# Editing a minibinder against a Paenibacillus receiver domain

The target is the cyclic-phosphate processing Receiver domain-containing protein from Paenibacillus.

Target sequence: MNVYLDDKRPCPSGFHLARTAKECITLIKSNKIATLSLDYNLGHGNPTGYEVVKYMIANHLYPRKIIIHSASAFGRKRMFKLLQKHKPQQVSIYIRPALQAYTKQE

Starting binder sequence: MIEELISRGDRLTEQKDYSSAIETYKEALRLAREALSEASGEEAEKLRDLVSYIQILIRSAEVLKAEQ

Predicted starting complex, target first:
């Protein structure tokens, strides 16, 4: 399963949409995630994508690939910094300021 | 400045101009390394984090380019 966390942008083909950090965490708990694409800002007053990063680290539940697609330079750097410190070696991180319609073939 | 170059690289990546994005990010990296060489304490720490971040931006754009 591939998951796209964004409160506004259209969901790319082949991804399951989560509009909130809580929805994203629920999908991670219940499914094996191959690719997780994260936004940071998820609407005024809502928890950010950083909450998903903290959840993954605390529970040792990582997708094979993490994409950080946030337009927020602060948010991308914050999520990257924490993930880079804690992720297993086999987990890949990529920064894509906006997720495009196609994805990498394995 | 460094931040403006990063923003320009991000826009180029969104446009799928990965070659230009890589060139732009490499210029940001060069400037960040120059600033780091003259920095100390907290500023040097922030610049080291920035250098690591820009390196991942370059690597990410290179992967996207190779996938074309």
């Amino acid at each position: 399963m591939n998951v796209y966390l964004d409160d506004k942008r259209p969901c790319p083909s082949g991804f399951h949409l989560a509009r909130t950090a809580k929805e994203c965490i629920t999908l991670i708990k219940s499914n094996k995630i191959a690719t997780l694409s994260l936004d940071y800002n998820l609407g005024h007053g809502n928890p950010t994508g950083y909450e998903v990063v903290k959840y993954m680290i605390a529970n040792h539940l990582y997708p094979r690939k993490i994409i950080i697609h946030s337009a927020s330079a602060f948010g991308r750097k914050r999520m990257f910094k924490l993930l880079q410190k804690h992720k297993p070696q086999q987990v890949s991180i990529y920064i894509r300021p906006a997720l495009q319609a196609y994805t990498k073939q394995e | 400045m460094i931040e403006e170059l990063i923003s320009r690289g991000d826009r180029l990546t969104e446009q799928k101009d990965y070659s230009s994005a890589i060139e732009t990010y490499k210029e940001a990296l060069r400037l960040a390394r120059e600033a780091l060489s003259e920095a100390s304490g907290e500023e040097a720490e922030k610049l080291r984090d920035l250098v690591s971040y820009i390196q991942i931006l370059i690597r990410s754009a290179e992967v996207l380019k190779a996938e074309q």

Every structure and outcome here reflects a computer model's view of the interface, and none is a lab measurement.

## The binder's third helix and tail

The first mutant is Glu67→Asp, which shortens an acidic side chain at the end of the binder's helix 3. The starting design, our current lead, has no reliably predicted placement on the target, so Glu67 has no known partners. The takeaway from the prediction is that binding holds steady. Asp67 only grazes the target's Arg96, apparently too lightly to matter, and the edit is not kept.

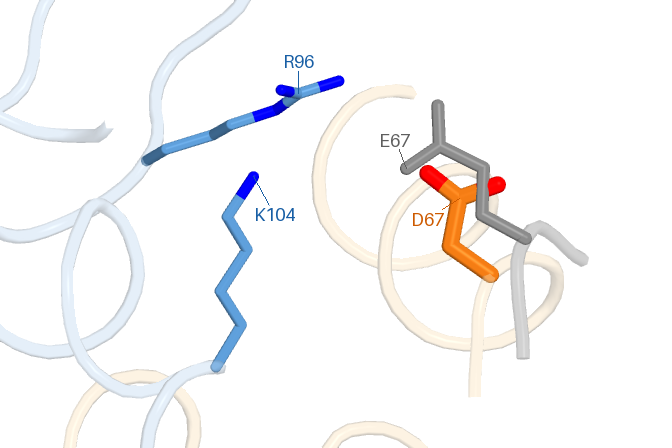
Glu67→Asp near the target's Arg96 and Lys104, with the old side chain in gray, the new one in orange and target residues in blue. In every panel, a dashed line is a polar contact in that particular model; the text follows the consensus of the predictions, so the two can differ.

Gln68→Leu makes the binder's final residue, in a loop, hydrophobic. Gln68 likewise has no contacts we can assign. Predicted binding strength seems level with the current lead's. The mutant's placement remains uncertain, perhaps because a chain end is too mobile to anchor anything.

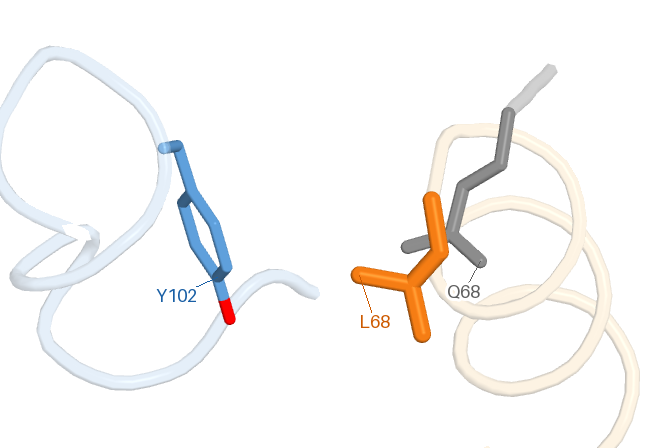
Gln68→Leu with the target's Tyr102.

Ser60→Trp replaces a tiny helix 3 side chain, so far without a defined partner, with the largest available. The model rates this as probably a worse binder. No dependable pose emerges, so there are no contacts to explain the drop, although the indole ring may simply need too much room.

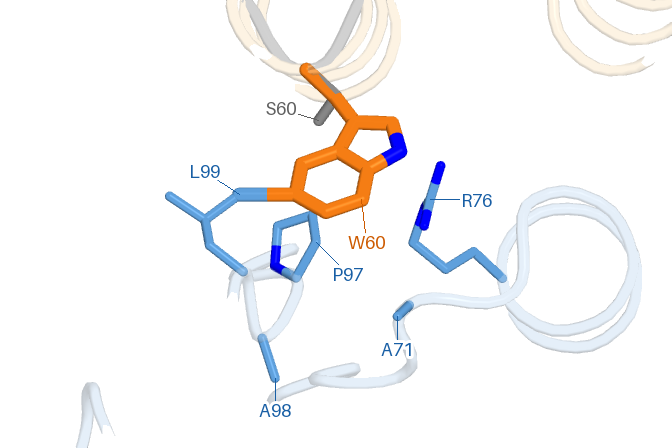
Ser60→Trp with the target's Arg76, Pro97, Ala98 and Leu99, the old binder laid onto the new pose.

Leu57→Val trims a hydrophobic residue on the same helix, again with no established contacts. We'd expect this variant's binding to be on par with the current lead's. It also fails to settle on the target, so the tie says little about what position 57 prefers.

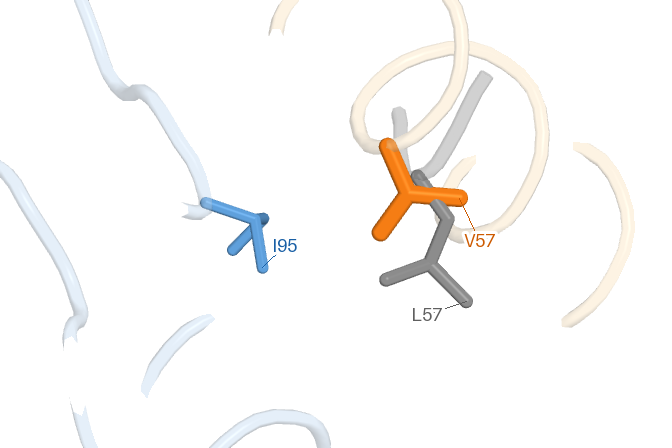
Leu57→Val with the target's Ile95.

Ser60→Asn returns to the still unplaced serine with a modestly larger polar group. The upshot is that predicted binding deteriorates. The pose is unresolved here too. Asparagine and tryptophan differ in chemistry but both outsize serine, which hints at limited space. The starting design remains the current lead.

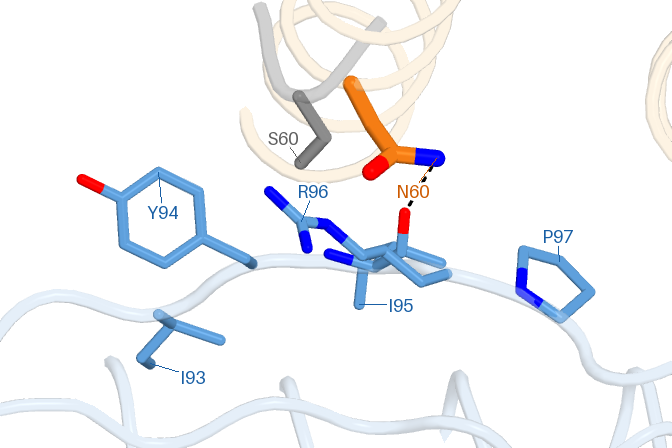
Ser60→Asn beside the target's stretch from Ile93 to Pro97.

## Position 6 on helix 1 and position 57 on helix 3

Ile6→Glu puts a negative charge on the binder's helix 1, in place of an isoleucine with no assignable contacts. Predicted binding strength seems higher than for the current lead. The complex now has a credible arrangement, in which Glu6 forms a salt bridge with the target's Lys77. That target helix also carries Arg76 and Lys81, so an acid plausibly helps orient the binder against its positive face. This mutant becomes the current lead.

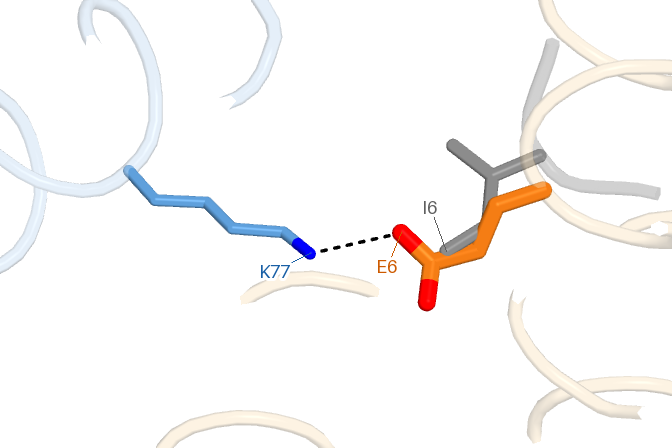
Ile6→Glu with the target's Lys77.

Leu57→Tyr changes a residue that, in the new lead, rests against Ile95 on a target strand. By the prediction, this is probably a far worse binder. The model can no longer place it with confidence. A rigid aromatic ring may not fit where leucine does, or its hydroxyl may be unwelcome beside a hydrophobic partner.

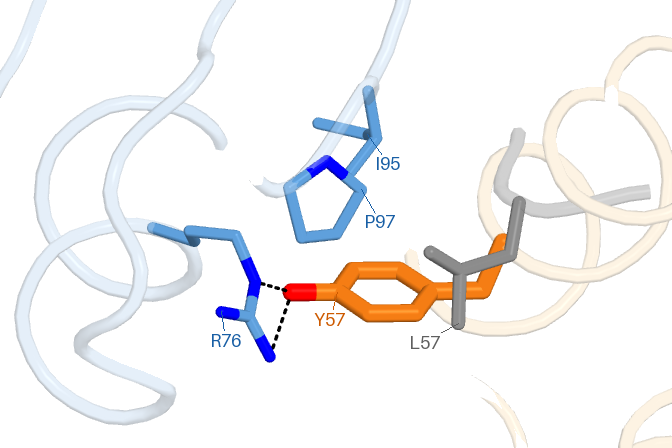
Leu57→Tyr with the target's Arg76, Ile95 and Pro97.

Glu6→Arg reverses the charge of the residue paired with the target's Lys77. For this variant, we'd expect weaker binding than the current lead's. The salt bridge is gone, Arg6 lies close to the target's positive Arg76, and the binder's Ser52 loses its contact with the target's Phe80. Repulsion between like charges probably adds to the cost of the missing bridge.

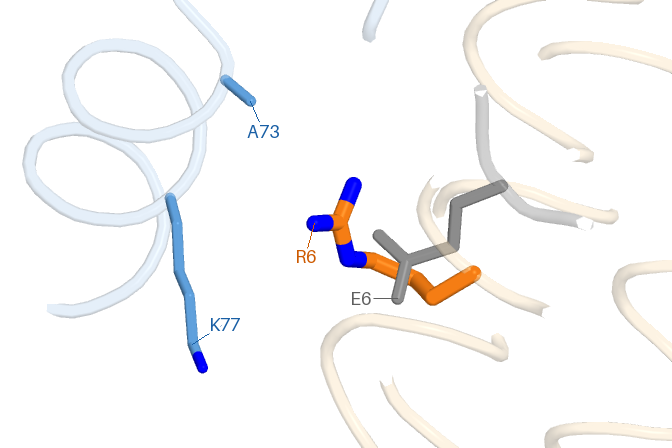
Glu6→Arg with the target's Ala73 and Lys77.

Glu6→Leu swaps the same Lys77 partner for a neutral hydrophobic residue. The computed takeaway is that binding deteriorates. Leu6 makes no lasting contact with the target. Isoleucine, arginine and leucine all trail glutamate here, which suggests that the negative charge itself is what helps. Glu6 stays.

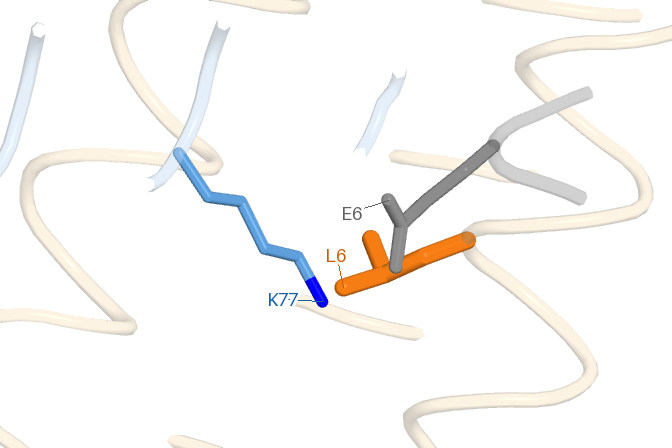
Glu6→Leu with the target's Lys77.

Leu57→Phe offers the target's Ile95 an aromatic ring without a hydroxyl in place of leucine. Predicted binding strength seems far lower than for the current lead. As with tyrosine, the pose becomes unreliable, so the hydroxyl alone cannot be to blame. Ring size and shape are the likelier problem, consistent with the smaller valine making little difference earlier, albeit in a design without a settled pose.

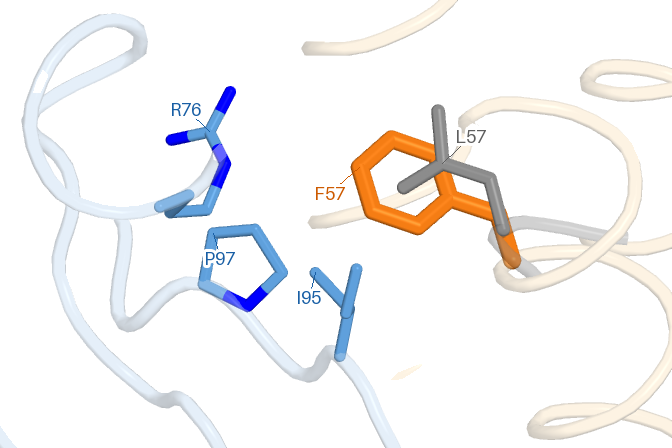
Leu57→Phe with the target's Arg76, Ile95 and Pro97.

## Helix 3 opposite the target's Arg76 and Phe80

Tyr53→Ala cuts a well-connected binder residue down to a methyl group. Tyr53 hydrogen-bonds to the target's Arg76 and nestles against Arg76, Lys77, Phe80 and Ile95, spanning a helix and a strand. The mutant is probably a worse binder, according to the model, and has no trustworthy placement. Alanine presumably leaves the space between those residues empty.

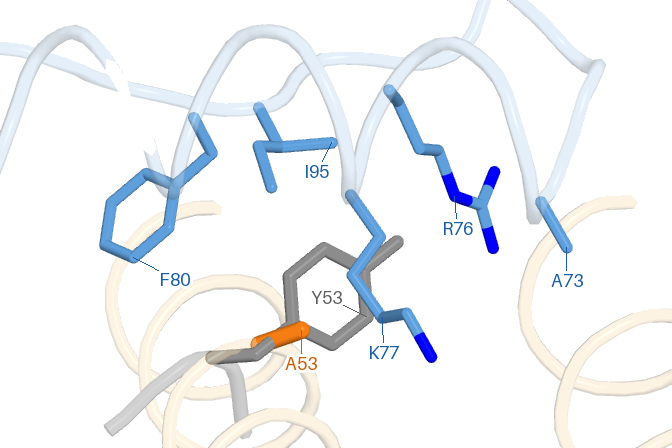
Tyr53→Ala with the target's Arg76, Lys77, Phe80 and Ile95.

Tyr53→Phe keeps the ring that fills this space and removes only the hydroxyl. We'd expect binding to be weaker than the current lead's. Even this small edit leaves the pose in doubt. The hydroxyl therefore seems to matter, most plausibly through the hydrogen bond to the target's Arg76.

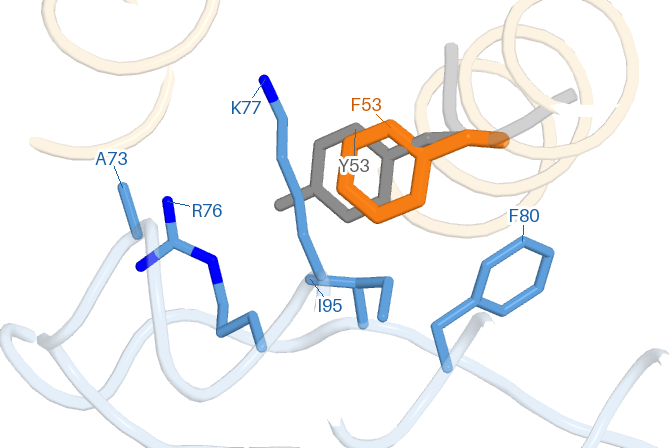
Tyr53→Phe with the target's Arg76, Lys77, Phe80 and Ile95.

Tyr53→Asp puts a short acid where tyrosine meets the target's Arg76 and Lys77. In short, modelled binding deteriorates. There is again no clear pose. Despite its complementary charge, aspartate likely lacks the reach and cannot cover the hydrophobic Phe80 and Ile95. Together, these substitutions suggest that the site needs both the ring and its polar tip, and Tyr53 stays.

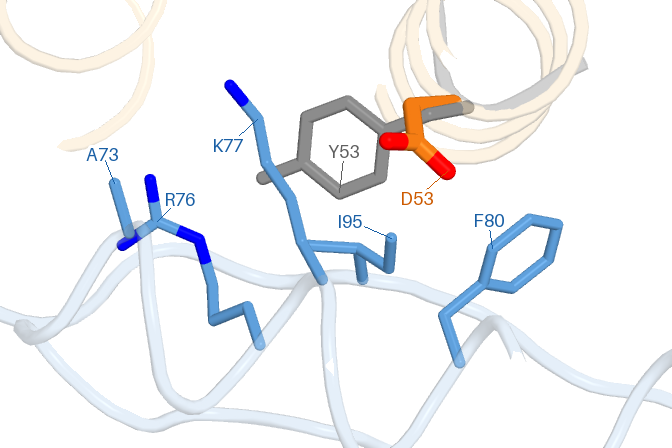
Tyr53→Asp laid onto the earlier design's pose, with the target's Arg76, Lys77, Phe80 and Ile95.

Ser52→Asp adds a charge next door, at a binder residue that leans on the target's Phe80. Predicted binding strength seems level with the current lead's. Asp52 keeps that contact but gains no salt bridge, so its charge appears to bring no benefit. The lead retains serine.

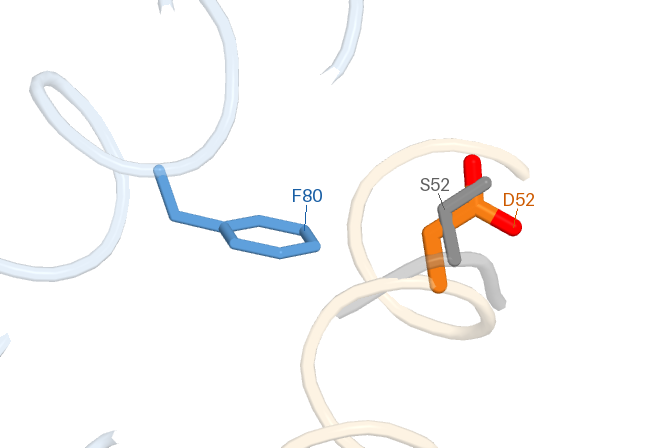
Ser52→Asp with the target's Phe80.

## The target's Ile95 strand and the loop beyond it

Glu14→Ile replaces an acid on the binder's helix 1 with a branched hydrophobic residue. Glu14 touches Leu99, in a target loop. The prediction makes this probably a far better binder. Ile14 keeps Leu99 and also fits against Pro97 and Ala98. These side chains are nonpolar and offer a carboxylate no partner, so isoleucine likely gains by covering them without burying a charge. The edit joins Glu6 in the current lead.

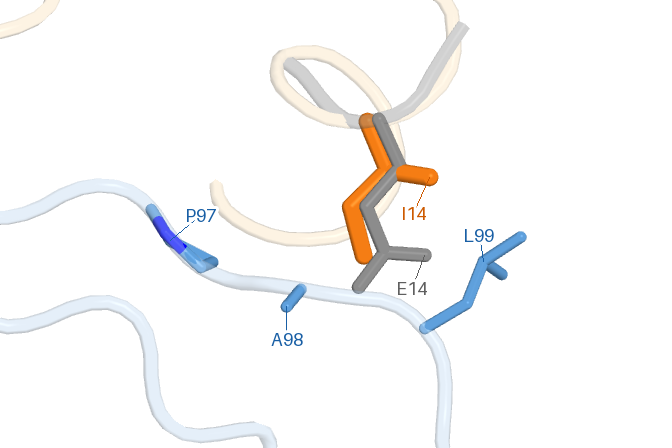
Glu14→Ile with the target's Pro97, Ala98 and Leu99.

Ser60→Leu revisits a binder position whose contacts can now be read. Ser60 sits against the target's Tyr94 and Ile95 and hydrogen-bonds to the backbone of Ile95. For this variant, we'd expect binding to be far weaker than the current lead's. The well-defined pose disappears. Leucine's side chain cannot hydrogen-bond and, like tryptophan and asparagine, is bigger than serine. All of them probably crowd a spot where helix 3 runs close to the target's strand.

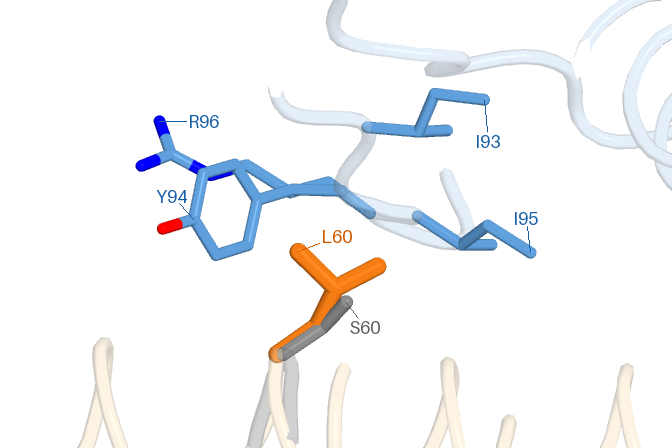
Ser60→Leu laid onto the earlier design's pose, with the target's Ile93, Tyr94, Ile95 and Arg96.

Ile56→Thr makes a helix 3 residue smaller and more polar while keeping its branched shape. Ile56 lies against the target's Phe80 and Ile95. The takeaway is that predicted binding improves. Thr56 touches the same residues, so the contacts do not explain the gain. One possibility is that less bulk lets the helix seat more comfortably. The edit is carried forward.

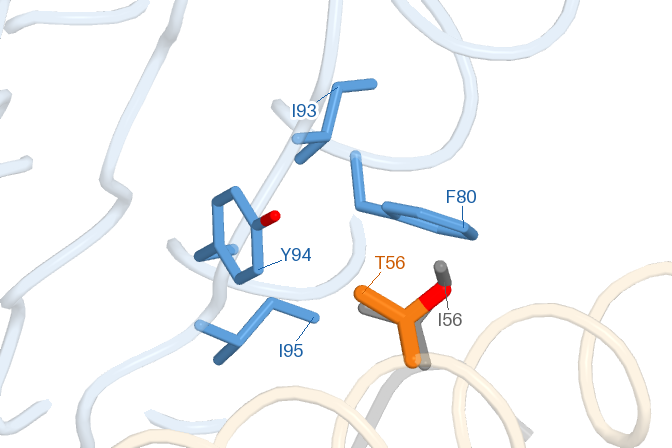
Ile56→Thr with the target's Phe80, Ile93, Tyr94 and Ile95.

## The whole interface

The best design overall is Ile6→Glu + Glu14→Ile + Ile56→Thr. It is predicted to bind far better than the starting design, and its interface is modelled with confidence.

Final binder sequence: MIEELESRGDRLTIQKDYSSAIETYKEALRLAREALSEASGEEAEKLRDLVSYIQTLIRSAEVLKAEQ

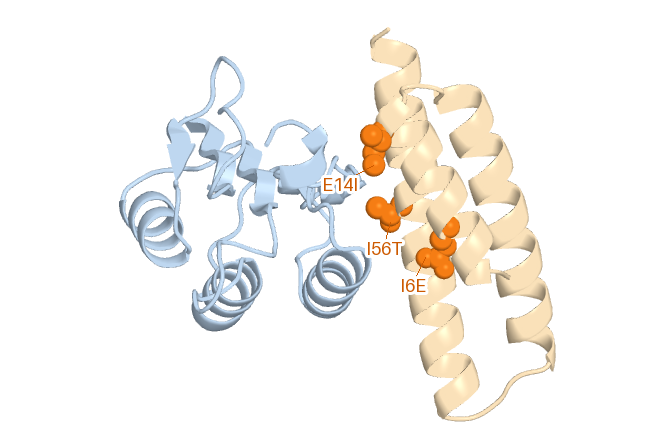
The final complex, with the target in pale blue, the binder in pale orange and the side chains that differ from the start as orange spheres.

Against the target's positively charged helix, the predictions favor well-placed acids. The binder's Glu6 pairs with Lys77, and hydrophobic or positive residues at position 6 fare worse. The binder's Asp10 and Asp49 form salt bridges with Arg76 and Lys81, though no mutant tests them. Acids do not help everywhere: aspartate is neutral at position 52 and unfavorable at 53.

On the target's Pro97–Leu99 loop, the predictions favor hydrophobic cover from binder position 14, where isoleucine far outperforms glutamate.

Around the target's Phe80 and Ile95, they favor a precise fit from helix 3. That means tyrosine at 53 for both packing and hydrogen bonding, threonine over isoleucine at 56, an aliphatic residue such as leucine at 57, and a small serine at 60 to meet the strand's backbone. The binder's Val63 and Leu64, also untested, extend the contact to the target's Tyr94 and Arg96.

The predictions argue against a positive charge at binder position 6, losing the ring or hydroxyl at 53, aromatic rings at 57, and larger side chains at 60.